# Shaping a nanobody against DNA ligase

The surface of DNA ligase that this nanobody covers is built from helices and neighbouring loops. It mixes charged side chains with nonpolar ones and with backbone groups available for hydrogen bonding.

Target sequence: MKELLEVKKIFDSLASTSSRKEKERILEKYKNNRMFVECLQFLLDSNILTGISKNKICKNLNNTSHNELENIYDMLDYLIKNNTGRNIDVKTIQVFASKDEKLKDFIFNLATKSIKLGITYKTVDKIMPGLII

Starting nanobody: EVKLVESGGGLVQPGGSLRLSCAASGFTGSFRVMGWYRQTPGKQRDLVADILPSGYGFYGDSVKGRFTISRDNTKNTVYLQMNSLKPEDTAVYYCAASPPLSEANYYWGQGTQVTVSS

All structures and binding outcomes here are predicted, not measured. Residues are numbered sequentially along each chain, rather than by an antibody scheme. Each step mutates the best design so far and is compared with it.

## Step 1: G55A+F58G

Is the G55A+F58G variant predicted to bind more strongly?

Prediction: No, it appears to bind far more weakly.

In the binder's CDR2 loop, F58 rests against target N32, R34 and V37, while G55 only grazes target G130. The variant cannot be placed reliably. Losing the ring is a plausible cause, although the two mutations are not separated.

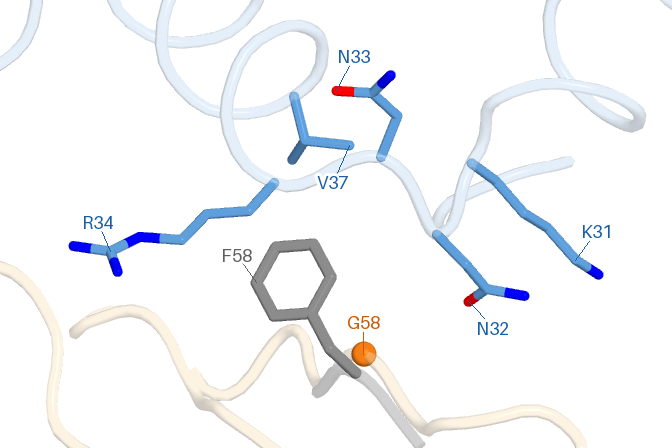
F58G beside target N32, R34 and V37, with the old side chain gray, the new one orange and target residues blue. These views use one predicted model apiece and draw its polar contacts as dashes; the discussion ignores those that don't recur across predictions.

## Step 2: L52Y

Is L52Y affinity-enhancing, affinity-reducing or neutral?

Prediction: Strongly affinity-reducing.

Binder L52, in CDR2, lies against target E38. With tyrosine there, no dependable binding mode emerges, suggesting that the site cannot accommodate a bulky ring.

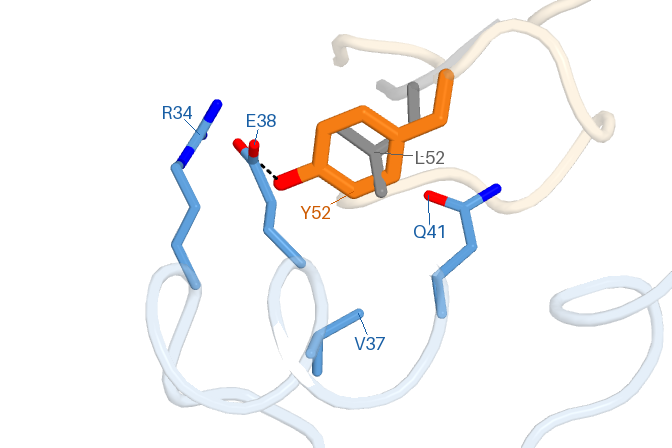
L52Y with target R34, V37, E38 and Q41.

## Step 3: Y56S

Is Y56S a gain-of-affinity mutation?

Prediction: No, expected affinity falls sharply.

Binder Y56, also in CDR2, hydrogen-bonds to the backbone of target K31 and nestles against target V37, M128, G130 and L131. Serine leaves the complex uncertain. It keeps a hydroxyl, but probably lacks the reach and surface to do either job.

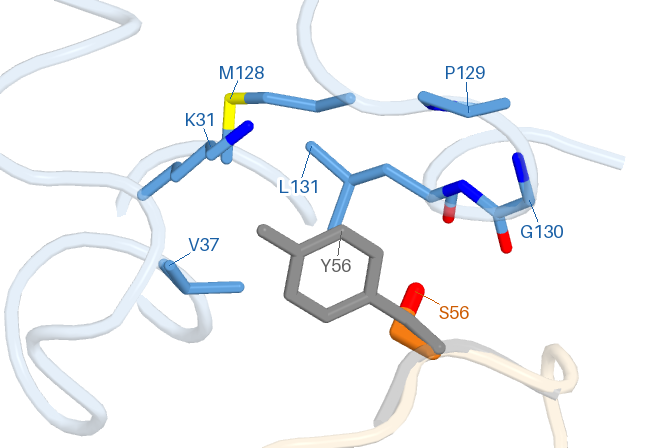
Y56S laid onto the earlier pose, with target K31, V37, M128 and L131.

## Step 4: E103R

Is the effect of E103R on affinity positive, negative or null?

Prediction: Positive.

In the binder's CDR3 loop, E103 has no stable partner. Arginine forms salt bridges with target E38 and D77 and leans on target Y73. Binder P100 and L101 also gain contact with target D77 and D74, respectively. Reversing the charge plausibly suits this acidic patch. E103R is carried forward.

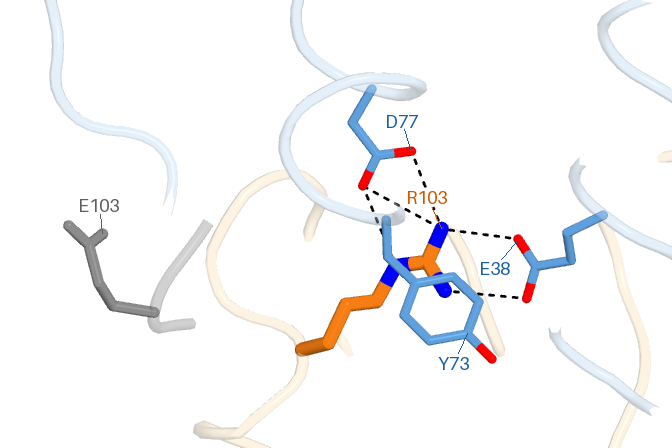
E103R with target E38, Y73 and D77, the old binder laid onto the new pose.

## Step 5: S54N+S98L

Should S54N+S98L be avoided?

Prediction: No, it greatly boosts modelled binding.

Binder S54, in CDR2, hydrogen-bonds to target Q41 and the G130 backbone and touches target I133. Asparagine bonds to the backbone of target L131 instead. Position 98, in CDR3, makes no lasting target contact before or after.

Elsewhere, binder V33 meets target R34, and binder R32 settles against target Y73 while nearing the like-charged R34. Binder R103 lets go of target E38 and Y73, and binder Y56 of target G130. The interface seems to readjust, and neither mutation can take sole credit. Both are carried forward.

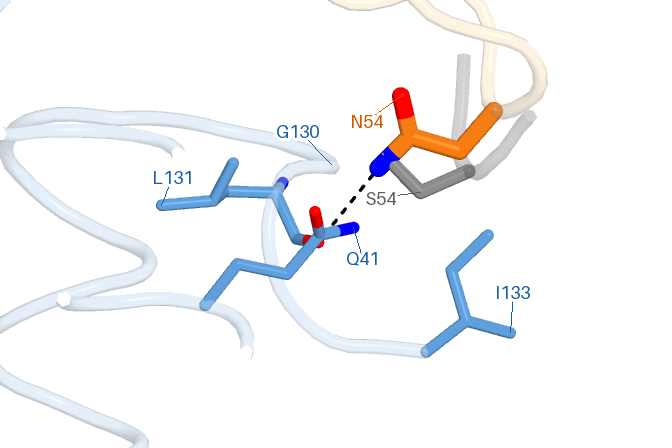
S54N with target Q41, G130, L131 and I133.

## Step 6: F58Y

Is binding lost with F58Y?

Prediction: Yes, computed binding declines steeply.

Binder F58 now sits against target N32, N33, R34 and V37. Adding just a hydroxyl leaves no convincing complex, so the ring may fit too snugly to admit a polar extension.

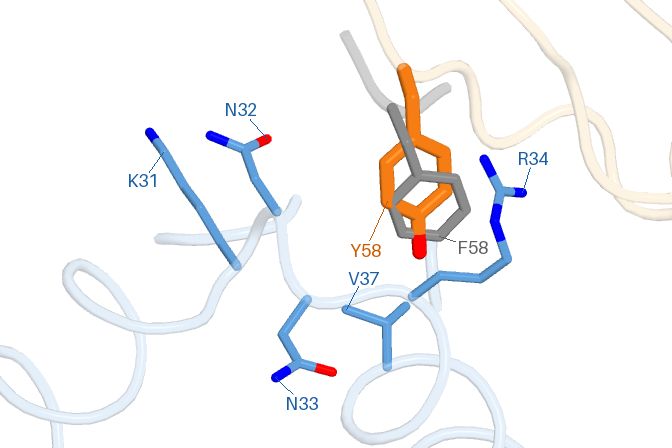
F58Y with target N32, N33, R34 and V37.

## Step 7: P100E

Is the P100E variant predicted to bind more strongly?

Prediction: No, it appears to bind much more weakly.

Binder P100 rests on target D77. Glutamate makes a salt bridge with target K81 instead, but binder R32 loses its packing against D77, and binder R103 its backbone hydrogen bond to target D74. The new bridge probably cannot repay the loss of proline's rigidity or the negative charge added near acidic residues.

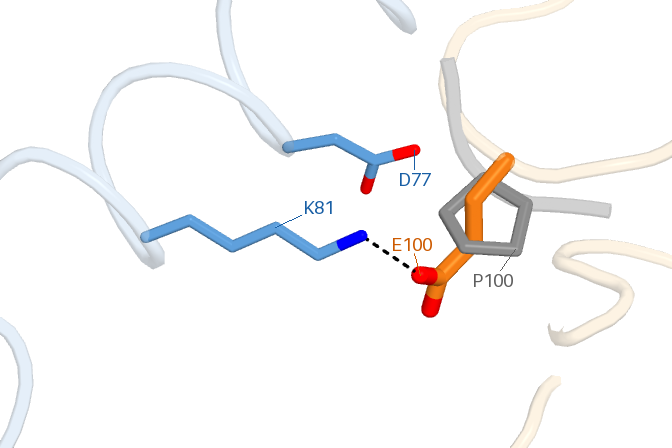
P100E with target D77 and K81.

## Step 8: A104G

Does A104G enhance affinity, reduce it or leave it alone?

Prediction: It enhances computed affinity.

Alanine and glycine at this CDR3 position both merely brush target N71, so the contacts do not explain the gain. Glycine may let the loop bend more comfortably. A104G is carried forward.

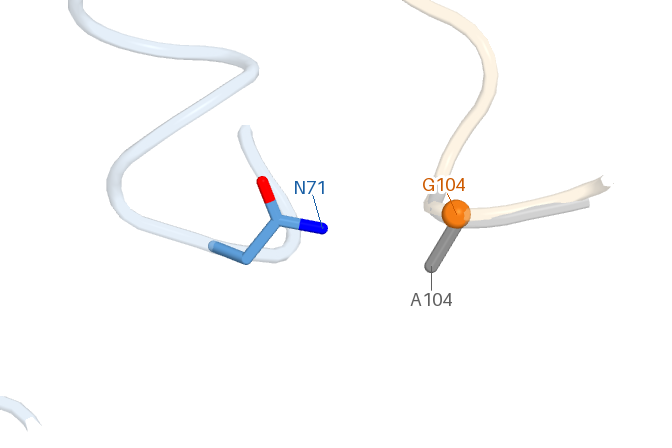
A104G beside target N71.

## Step 9: L101Y

Is L101Y a gain-of-affinity mutation?

Prediction: No, it reduces expected affinity.

Binder L101 lies across target D74, D77 and Y78, with its backbone hydrogen-bonded to D77. Tyrosine keeps that bond and the D74 and Y78 contacts, reaches target L69 and bonds to the backbone of target E68. However, packing against D77 goes, as does the backbone bond from binder S102 to target D74. The larger ring may nudge the loop out of place.

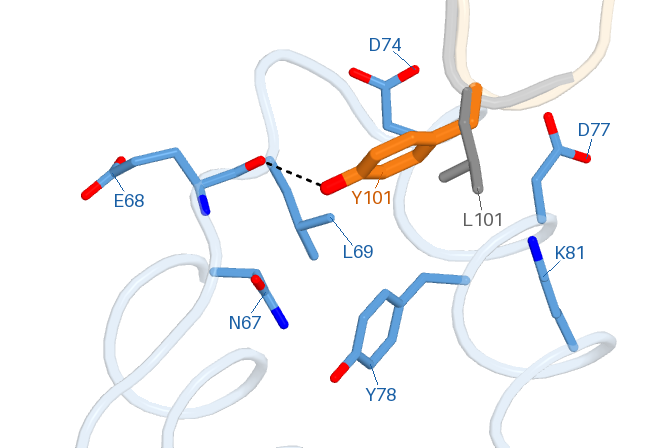
L101Y with target E68, L69, D74, D77 and Y78.

## Step 10: P53G+L101Y

Is the effect of P53G+L101Y on affinity positive, negative or null?

Prediction: Negative.

Position 53, in CDR2, has no regular target partner as proline or glycine. Binder Y101 repeats the exchanges of the previous step, binder S102 again loses its bond to target D74, and binder V33 leaves target R34. The added glycine does not rescue the tyrosine.

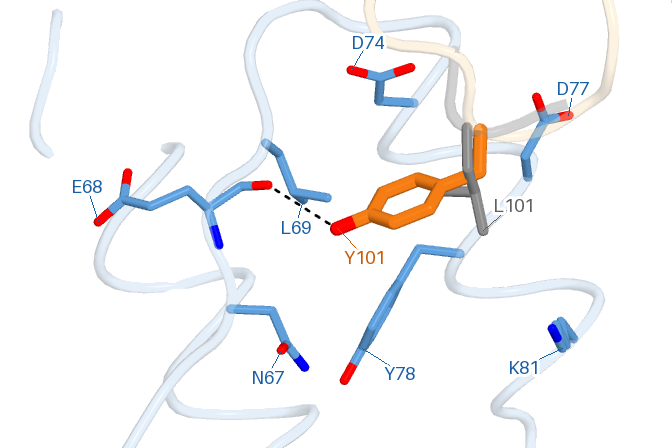
L101Y among target E68, L69, D74, D77 and Y78.

## Step 11: L101H

Should L101H be avoided?

Prediction: Yes, modelled binding drops sharply.

Of leucine's contacts, histidine retains only the packing against target D77. The backbone bonds from binder positions 101 and 102 to target D77 and D74 disappear. A polar ring seems a poor substitute for leucine's branched, nonpolar shape.

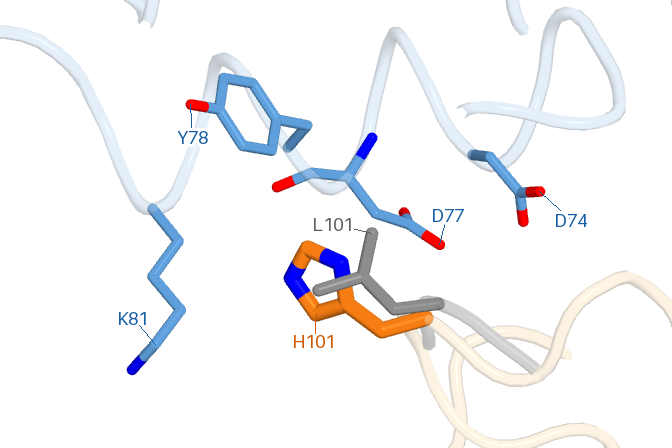
L101H with target D74, D77, Y78 and K81.

## Step 12: N54Y

Is binding lost with N54Y?

Prediction: Yes, it is expected to decline greatly.

Binder N54's hydrogen bond to the target L131 backbone gives way to ring contacts with target Q41 and I133. Binder R32 and V33 draw away from target R34, and binder F58 from target N33. Tyrosine's bulk may shift the binder in a way that smaller polar residues do not.

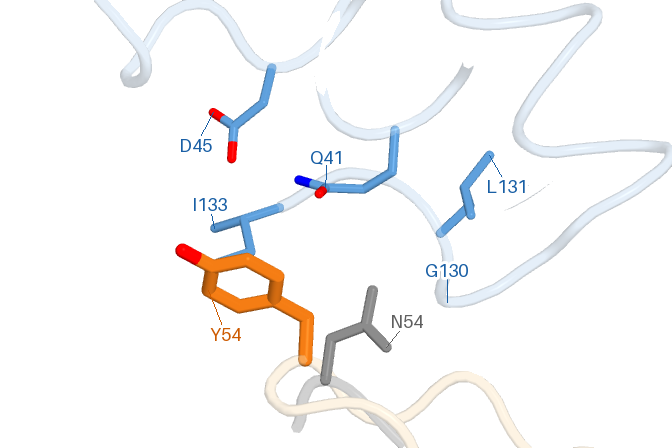
N54Y with target Q41, L131 and I133.

## Step 13: P100N+L101H

Is the P100N+L101H variant predicted to bind more strongly?

Prediction: No, it appears far weaker.

Both new CDR3 residues touch target D77 and hydrogen-bond to it. Yet leucine's contacts with target D74 and Y78 vanish, binder R32 loses its salt bridge and packing with D77, and binder V33 leaves target R34. L101H fares badly alone, so the contribution of P100N is unclear.

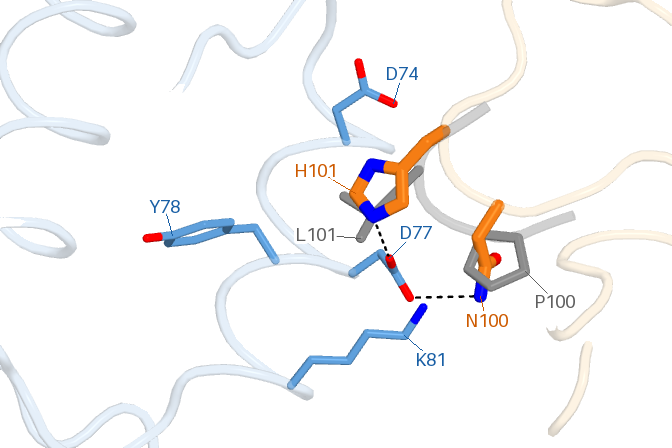
P100N+L101H with target D74, D77, Y78 and K81.

## Step 14: F58D+P100H

Is F58D+P100H affinity-enhancing, affinity-reducing or neutral?

Prediction: Strongly affinity-reducing.

The binder gives up both the ring covering target N32, N33, R34 and V37 and the proline beside target D77, and it finds no reliable placement. Aspartate might seem a natural partner for target R34, but it cannot supply the ring's broad surface. Either mutation could be responsible.

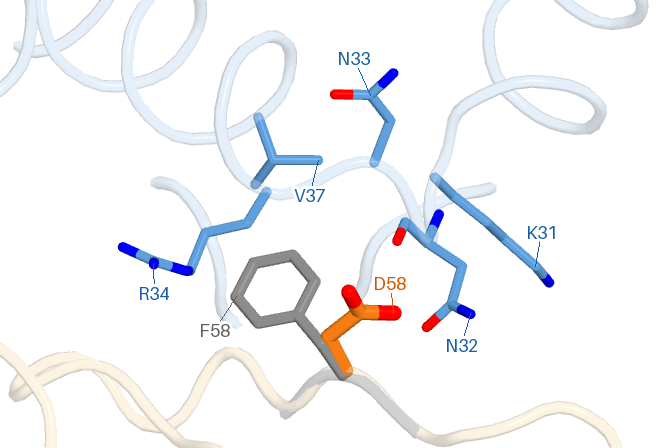
F58D laid onto the earlier pose, with target N32, N33, R34 and V37.

## Step 15: L52I

Is L52I a gain-of-affinity mutation?

Prediction: No, it greatly reduces computed affinity.

Isoleucine touches target E38, as leucine does. However, binder V33 and F58 lose contact with target R34 and N33, respectively, and binder R32 moves away from R34. Branching closer to the backbone may disturb how the neighbouring residues sit.

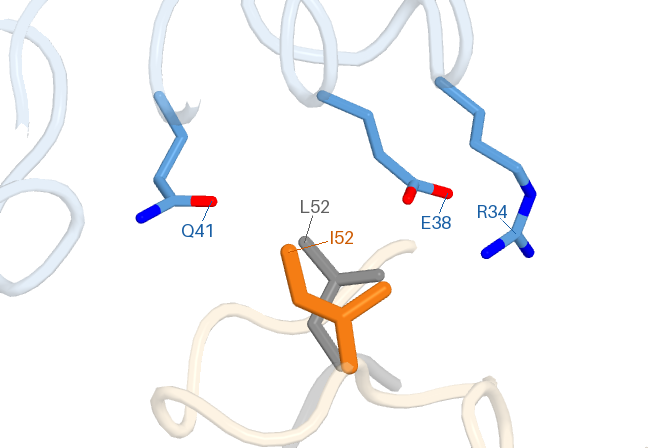
L52I with target R34, E38 and Q41.

## Step 16: D50W+F58V

Is the effect of D50W+F58V on affinity positive, negative or null?

Prediction: Strongly negative.

Both CDR2 residues engage target R34, D50 through a salt bridge and F58 through its ring. Tryptophan removes the charge, valine removes the ring, and the binder's position becomes uncertain. A poorer grip on R34 is a likely reason, though each mutation's share is unknown.

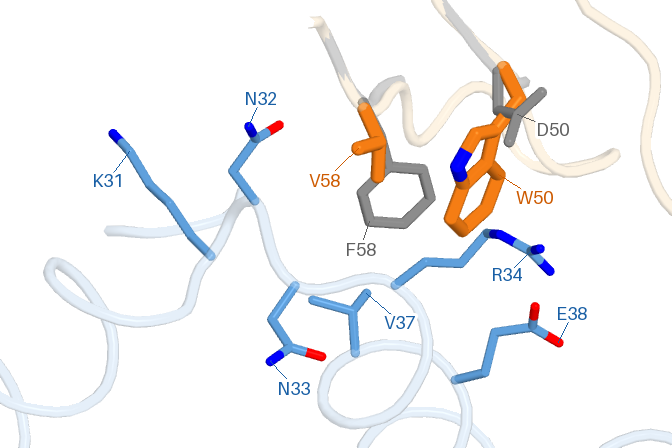
D50W+F58V laid onto the earlier pose, with target N32, R34, V37 and E38.

## Step 17: Y56F+G57Y

Should Y56F+G57Y be avoided?

Prediction: Yes, modelled binding falls steeply.

Phenylalanine could still cover target V37, M128 and L131, but it lacks binder Y56's hydroxyl for bonding to the target K31 backbone. Binder G57, which just skims target N32, becomes bulky. No trustworthy complex results, and the missing bond, crowding or both may be the cause.

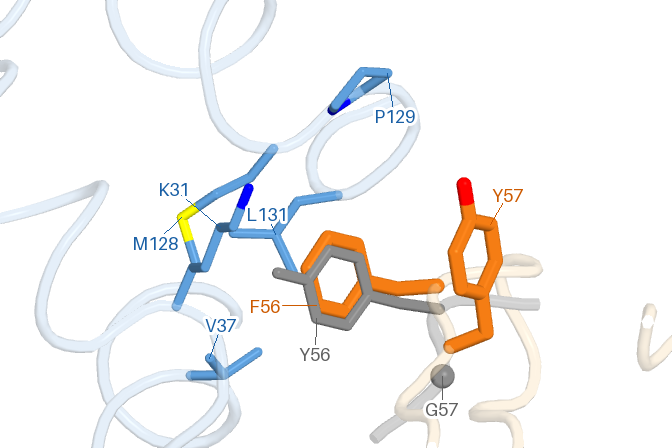
Y56F+G57Y with target K31, V37, M128 and L131.

## Step 18: R103G

Is binding lost with R103G?

Prediction: No, it appears roughly preserved.

In the best design so far, binder R103 lies against target E70 and forms a salt bridge with it. Glycine loses these contacts but keeps the backbone hydrogen bond to target D74. The earlier gain from E103R may therefore owe more to removing glutamate than to adding arginine, although the binder has changed in between. R103 stays.

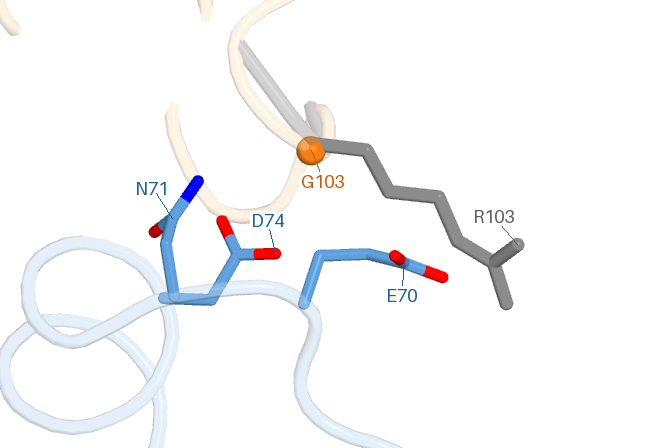
R103G with target E70, N71 and D74.

## The design with S54N+S98L+E103R+A104G

The best design overall carries S54N+S98L+E103R+A104G. It is predicted to bind far better than the start, with a confidently modelled interface.

Final sequence: EVKLVESGGGLVQPGGSLRLSCAASGFTGSFRVMGWYRQTPGKQRDLVADILPNGYGFYGDSVKGRFTISRDNTKNTVYLQMNSLKPEDTAVYYCAALPPLSRGNYYWGQGTQVTVSS

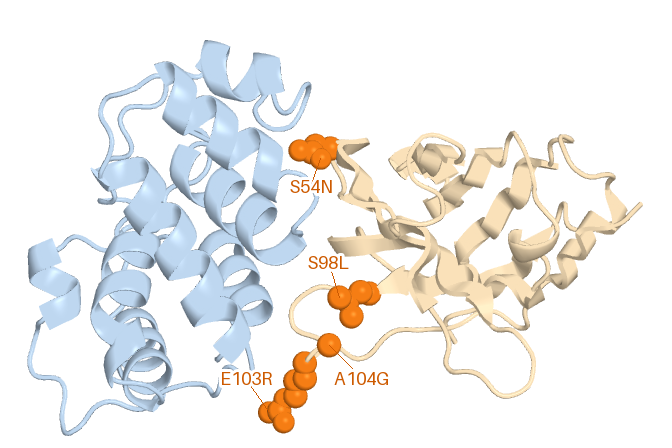
The whole final complex, with the target pale blue, the binder pale orange and side chains that differ from the start as orange spheres.

## What this target wants from a binder

Around target R34 and V37 and the adjoining loops, the predictions favor a closely fitted CDR2. That means phenylalanine at binder position 58, tyrosine at 56 and leucine at 52, where it meets target E38. Position 54 appears to suit a small polar residue that can bond to the target backbone, with asparagine favored when paired with S98L. Binder D50 supplies a salt bridge to target R34, though its importance is not tested alone.

Along the acidic helix bearing target D74 and D77, the predictions favor proline at binder position 100 and leucine at 101, supported by a salt bridge from binder R32 and backbone hydrogen bonds from binder positions 101 to 103. Arginine and glycine serve about equally at 103, and glycine is preferred to alanine at 104.

The predictions argue against glutamate at binder positions 100 and 103, aromatic rings at 52, 54 and 101, and even the conservative mutations F58Y and L52I. They tend to penalize a new contact when it comes at the cost of those already seating the loops.